The MRG domain of EAF3, a chromatin modification-related protein from Cryptococcus neoformans, poses a problem of mixed chemistry. Greasy side chains on its helices and loops lie among lysines, arginines and exposed backbone, so a binder must cover the former without stranding the polar groups.

Target sequence: KRPEVKIVIPDVLKLVLVDDWENVTKNNQLVALPRKPNVRELLEEYRQYASASKKQERSDRATALLSEIISGITLYFDKALGNNLLYRFERAQYVEQKRQNPEKPMSEIYGAEHLLRLFVNFGPFIAYTNIDTESLNILRDYINDIMQWMIKEQKRLFMKEYEETTTHYQNLSR

Starting nanobody: DVQLVESGGGLVQPGGSLRLSCAASGFTFSIYNMSWFRQAPGKEREFIGAIIGSNGITYYADSEKGRFTISRDNSKNTLYLQMNSLRPEDTAVYYCAAALNFGSSDPEDMDYWGQGTLVTVSS

Backbone model:
């Protein structure tokens, strides 16, 4: 077991996470699904942003590495969503999405709200991977950059007002 | 194999403070979300708050807003609850709990429970 890689959630995004928790667990509200943009779409937007900003080398290798990082985050999100990223109140919504869209990965349904939850525990989880230390540091740096970009695009990426749920839904979730 | 052991409970006067600890062993503490619950005599187990991830994002039940503070020390595998301005209605058995799932306030979502520590607030 290697030392935990620290991923520090910026204060602005911590406030988003607290509001998210309150909406779902206290106010019986949910994000509307499918989200626009969804996780796949927003990570592709980030990839384009990172390429254009010259924050990194513009070689074929640099482009391939960024693409590998984005693909890895997407794959991990798809694996983690159902098992680790949901509040109890959201589980009936998740089950219905899987029933209606059994072939769709979760990254094509969920958005920035749930991606941010992934980053909360990402450091401890990646400590158990077979990834080398240099690659791990690069991944951490990209996740930090993704979060800074998400702050810049906050109004567009995060749902301003969550949706009220019906009494029927609330009974299913009890 | 998995153990959560609460300590720090006891008798305290109204207006007083207590700090509870929860020592964890037998699992990877740093990847679990940690919660405090309490159960007063004759009542259902009640969510107090949670601390999510190693970066310490905290959520609190409305009833405890501003009086209680949750923290964790991953190097010591220990969860803490600082309780201030205690009132007789805070008298309860206090439990720590662990869940791998993202921040749940439902007792049924917890993977592991401690045995509890009694807090009595009485003059």
């Amino acid at each position: 077991k290697r030392p935990e890689v620290k991923i520090v959630i910026p204060d602005v995004l911590k406030l988003v996470l607290v509001d998210d928790w309150e909406n779902v667990t206290k106010n019986n509200q949910l994000v509307a699904l499918p989200r626009k943009p969804n996780v796949r779409e927003l990570l592709e937007e980030y990839r384009q942003y990172a390429s254009a900003s010259k924050k990194q080398e513009r070689s074929d290798r640099a482009t391939a590495l960024l693409s590998e990082i984005i693909s890895g985050i997407t794959l991990y999100f798809d694996k983690a969503l159902g098992n680790n990223l949901l509040y109890r109140f959201e589980r009936a919504q998740y089950v219905e999405q899987k029933r209606q869209n059994p072939e769709k990965p979760m990254s094509e349904i969920y958005g920035a709200e749930h991606l941010l939850r992934l980053f909360v525990n990402f450091g401890p989880f990646i400590a158990y991977t077979n990834i080398d230390t240099e690659s791990l540091n690069i991944l951490r740096d990209y996740i930090n950059d993704i979060m800074q970009w998400m702050i810049k695009e906050q109004k567009r990426l995060f749902m301003k007002e969550y949706e009220e749920t019906t009494t029927h839904y609330q009974n299913l979730s009890r | 194999d998995v153990q959560l052991v609460e300590s720090g409970g006891g008798l305290v006067q109204p207006g007083g403070s207590l700090r509870l600890s929860c020592a964890a062993s037998g699992f990877t503490f740093s990847i679990y979300n940690m919660s405090w619950f309490r159960q007063a005599p004759g009542k259902e187990r009640e969510f107090i708050g949670a601390i999510i991830g190693s970066n310490g994002i905290t959520y609190y039940a409305d009833s405890e807003k501003g009086r209680f503070t949750i923290s964790r020390d991953n190097s010591k595998n220990t969860l803490y609850l600082q309780m201030n301005s205690l009132r007789p209605e805070d008298t309860a058995v206090y439990y720590c709990a662990a869940a791998l799932n993202f921040g749940s306030s439902d007792p049924e979502d917890m993977d592991y429970w401690g045995q509890g520590t009694l807090v009595t607030v009485s003059s």

Every structure and effect on binding described here is a computer prediction, not a measurement. Numbering is sequential along each chain, and each candidate mutates the working design, the best nanobody so far.

## Candidate 1: I31F and M110L

In CDR1, Ile31 rests against target Pro124, while Met110 in CDR3 makes no lasting contact. What do I31F and M110L do?

Result: The pair is expected to enhance affinity greatly and enters the working design. Phe31 lies against target Gly123 and Ala127, and Leu110 finds no steady partner. Those small helical residues plausibly leave room for a ring, though neither mutation is tested alone.

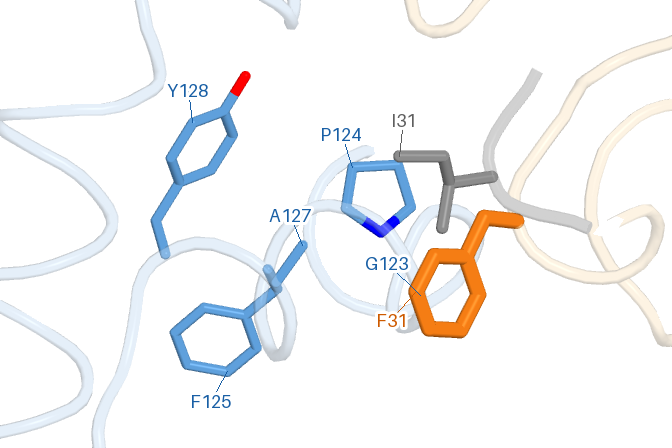
I31F beside target Gly123, Pro124 and Ala127, with the old side chain gray, the new one orange and the target blue. Here and below, any dashes link polar atoms that lie close in one sampled model; some don't hold up in repeat predictions, and the text doesn't count them.

## Candidate 2: F102I and P107E

CDR3's Phe102 shares a backbone hydrogen bond with target Asn84 and contacts Leu85, Tyr87, Arg117, Val120 and Asn121. Binder Pro107 has no steady partner. How do F102I and P107E fare?

Result: A large gain in affinity is expected, and both are kept. Ile102 retains those contacts except target Val120 and Asn121. Binder Glu107 stays unengaged, and Asp109 loses its salt bridge to target Arg88. Isoleucine may fit more comfortably, but the contacts do not explain the gain.

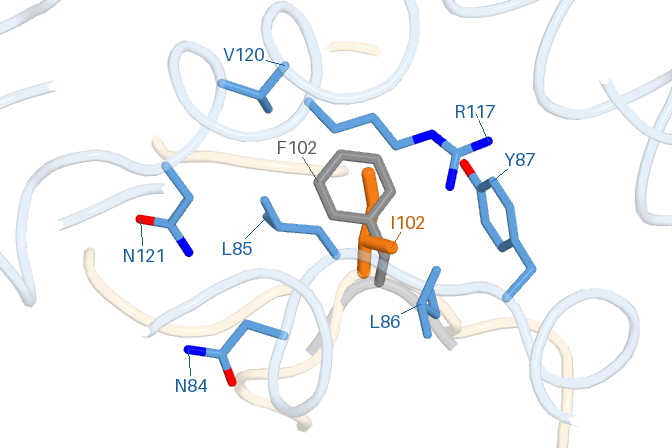
F102I among target Asn84, Leu85, Tyr87 and Arg117.

## Candidate 3: G103I and S105T

In CDR3, Gly103 grazes target Leu86 and Tyr87, and Ser105 brushes target Trp21 and Thr25. What follows from G103I and S105T?

Result: They are expected to reduce affinity sharply, and no reliable binding arrangement emerges. The loop may need glycine's flexibility or lack room for branched side chains.

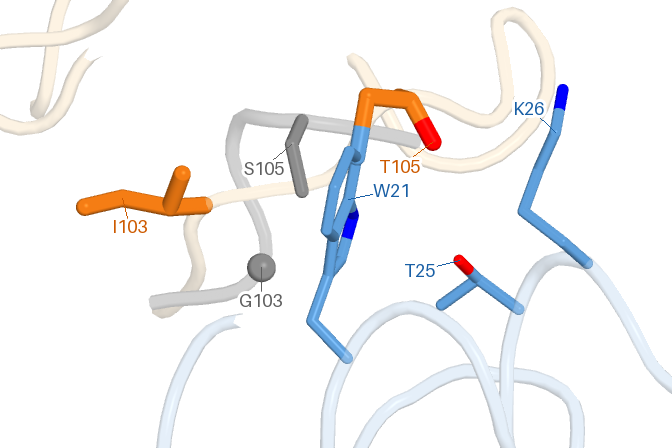
G103I and S105T with target Trp21, Thr25 and Lys26, the old binder overlaid on the new pose.

## Candidate 4: N55E and I102F

CDR2's Asn55 hydrogen-bonds to the backbone of target Ile7, and binder Ile102 sits against target Leu85, Tyr87 and Arg117. What about N55E with I102F?

Result: Affinity is expected to fall, so the working design stands. Glu55 forms a salt bridge with target Lys6 but approaches the like-charged Glu4, while Phe102 regains target Val120 and Asn121. Either repulsion or the ring's bulk could be responsible.

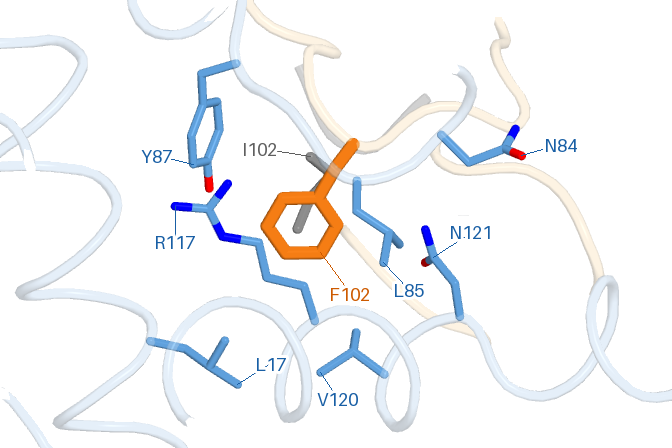
I102F near target Tyr87, Val120 and Asn121.

## Candidate 5: F31A and S105Y

Binder Phe31 covers target Gly123, Pro124 and Ala127, while Ser105 skims target Trp21 and Thr25. How does F31A combine with S105Y?

Result: The combination is expected to reduce affinity greatly, leaving the binder's placement uncertain. Alanine may cover too little of the helix, or tyrosine may crowd CDR3.

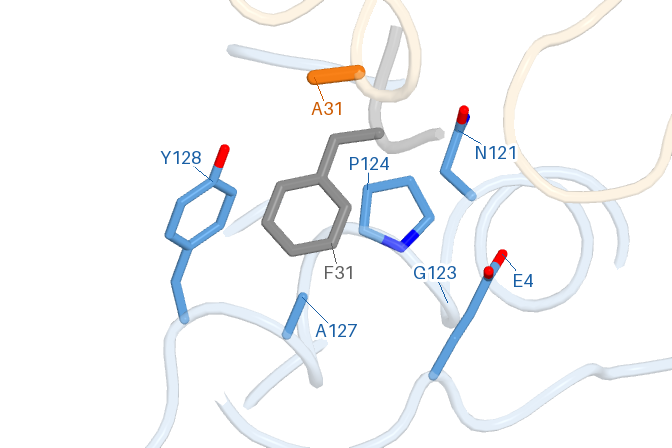
F31A beside target Gly123, Pro124 and Ala127.

## Candidate 6: Y59I and S105I

CDR2's Tyr59 leans on target Val18 and Trp21, and binder Ser105 just reaches the same tryptophan. What happens with Y59I and S105I?

Result: Much lower affinity is expected, with no dependable model of the complex. Isoleucine may be a poor substitute for tyrosine's broad face, or too bulky in place of serine.

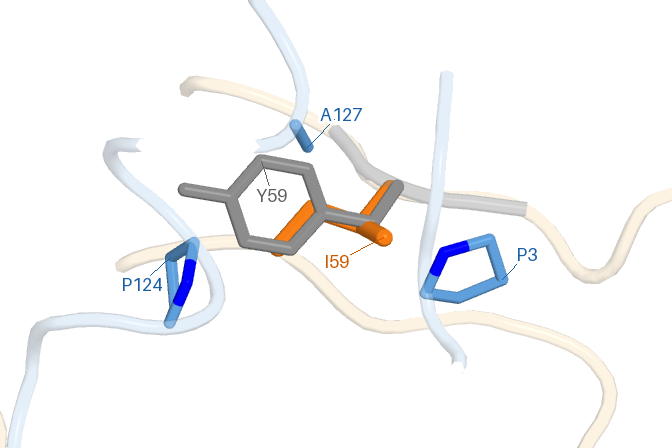
Y59I with target Pro3, Pro124 and Ala127, the old binder overlaid on the new pose.

## Candidate 7: S30I and N55V

Binder Ser30 and Asn55 hydrogen-bond to target Glu4 and the Ile7 backbone, respectively. Where do S30I and N55V lead?

Result: These are expected to reduce affinity steeply, and the docking becomes doubtful. Neither new side chain can hydrogen-bond, which may leave polar target groups unsatisfied.

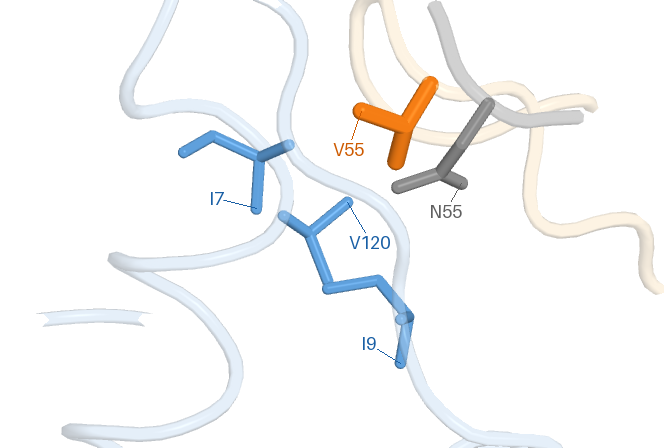
N55V near target Ile7, Ile9 and Val120.

## Candidate 8: I57Y and G103F

CDR2's Ile57 nestles against target Ile9, Lys14 and Val120, and binder Gly103 lightly meets target Leu86 and Tyr87. What do the rings of I57Y and G103F bring?

Result: Expected affinity drops heavily, and the binder cannot be placed reliably. Crowding at either position is plausible.

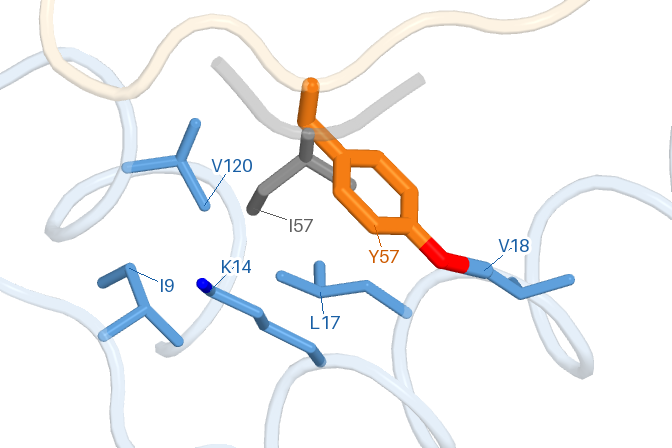
I57Y among target Ile9, Lys14 and Val120.

## Candidate 9: F31S and I102F

Binder Phe31 spans target Gly123, Pro124 and Ala127, and Ile102 meets target Leu85, Tyr87 and Arg117. How do F31S and I102F compare?

Result: They are expected to reduce affinity. Ser31 keeps only target Pro124, while Phe102 adds target Val120 and Asn121. Binder Asn55 and Tyr59 gain hydrogen bonds to the target's Ile9 backbone and Tyr87, apparently without compensating. Both returns to Phe102 accompany a loss, hinting that isoleucine suits this spot better.

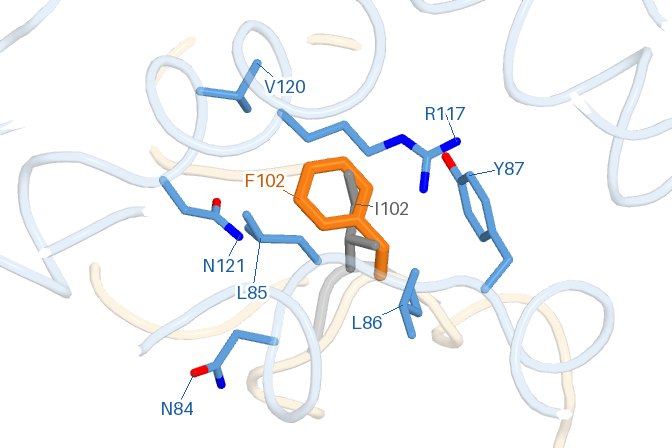
I102F among target Leu85, Tyr87, Val120 and Asn121.

## Candidate 10: T28N and G53L

CDR1's Thr28 has no persistent contact in the working design, and CDR2's Gly53 grazes target Val120. What comes of T28N and G53L?

Result: A large reduction in affinity is expected, with no trustworthy pose. Leucine may not fit where glycine does, although T28N could contribute.

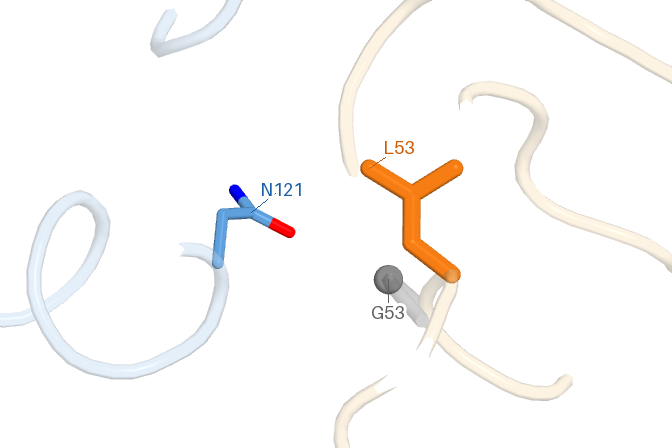
G53L with target Asn121, the old binder overlaid on the new pose.

## Candidate 11: I102S and D109Q

Binder Ile102 tucks against target Leu85, Tyr87 and Arg117, while Asp109 only brushes target Arg88 and Arg91. What is the effect of I102S and D109Q?

Result: The mutations are expected to reduce affinity strongly, leaving the interface undefined. Serine probably gives up hydrophobic packing, and glutamine removes a negative charge near the arginines.

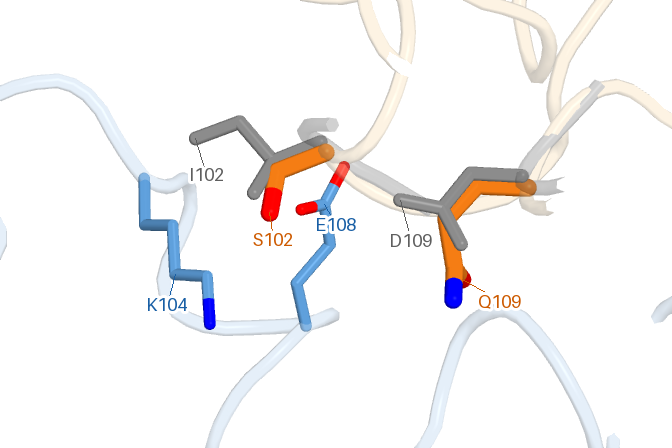
I102S and D109Q with target Lys104 and Glu108, the old binder overlaid on the new pose.

## Candidate 12: S30E and I52R

Binder Ser30 hydrogen-bonds to target Glu4, and CDR2's Ile52 presses on target Val120. How are S30E and I52R received?

Result: Affinity is expected to fall a long way, and no convincing complex forms. Glutamate may repel target Glu4, while arginine would bring charge to a greasy contact.

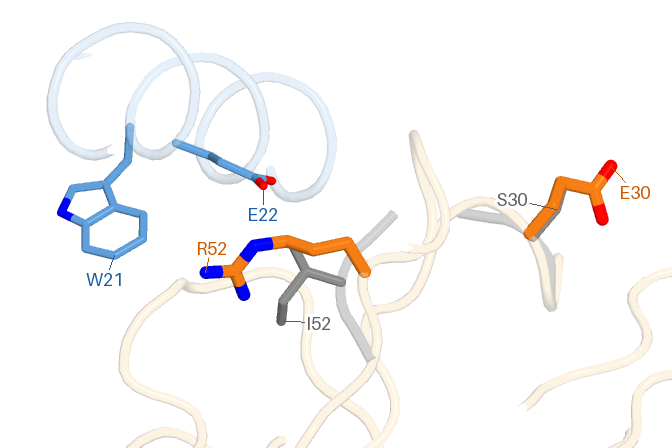
S30E and I52R with target Trp21 and Glu22, the old binder overlaid on the new pose.

## Candidate 13: N55E and A99G

Binder Asn55 bonds to the backbone of target Ile7, while CDR3's Ala99 has no regular partner. What does N55E do alongside A99G?

Result: This pair is expected to enhance affinity and joins the working design. Glu55 only skims target Ile7 and Val8, Gly99 makes no steady contact, and binder Ile102 gains target Leu86. Glycine may let CDR3 settle. Since N55E also appears in the unfavorable candidate 4, its own contribution is unclear.

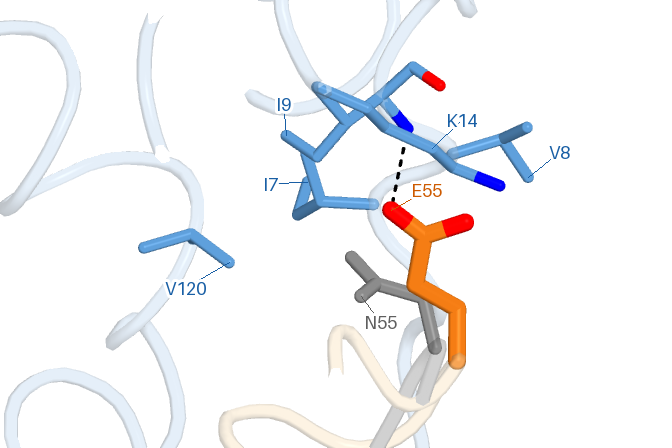
N55E near target Ile7, Val8 and Ile9.

## Candidate 14: L100F and N101S

CDR3's Leu100 touches target Pro124 and hydrogen-bonds through its backbone to target Asn121. Binder Asn101 bonds to the target's Asn83 backbone and rests on Asn84. What changes with L100F and N101S?

Result: Affinity is expected to stay about the same, and neither is adopted. Phe100 adds target Ala127 and Tyr128, and binder Thr28 and Phe31 reach target Glu4, but Ser101 loses the hydrogen bond. Gains and losses may cancel.

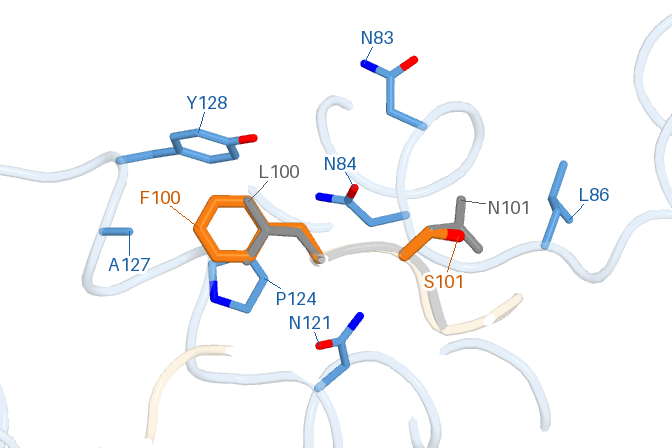
L100F and N101S near target Asn83, Asn84, Pro124 and Tyr128.

## What the target wants

Candidate 13 is the best overall, with far higher predicted affinity than the start. It carries I31F, N55E, A99G, F102I, P107E and M110L.

Final sequence: DVQLVESGGGLVQPGGSLRLSCAASGFTFSFYNMSWFRQAPGKEREFIGAIIGSEGITYYADSEKGRFTISRDNSKNTLYLQMNSLRPEDTAVYYCAAGLNIGSSDEEDLDYWGQGTLVTVSS

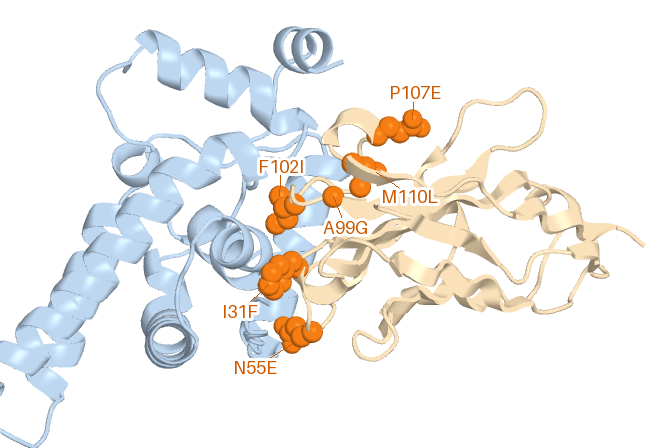
The final complex, with the target pale blue, the binder pale orange and side chains that differ from the start as orange spheres.

The predictions favor an aromatic ring at binder position 31, over target Gly123 and Ala127, and a compact hydrophobic residue at 102, against target Leu85, Leu86, Tyr87 and Arg117. Binder Phe47 and Tyr59 cover target Trp21, while Ile52 and Ile57 meet target Val120 and Lys14.

Polar contacts complete the modelled interface. Binder Asn33 and the Leu100 backbone hydrogen-bond to target Asn121, and binder Asn101 and the Ile102 backbone hold the target backbone at Asn83 and Asn84. Binder Asp62 and Glu108 form salt bridges with target Lys26 and Arg88.

The predictions disfavor enlarging binder Gly53, Gly103 or Ser105, putting very small residues at 31 or 102, and placing charge at 52. Because the mutations come in pairs, each of these preferences remains an inference.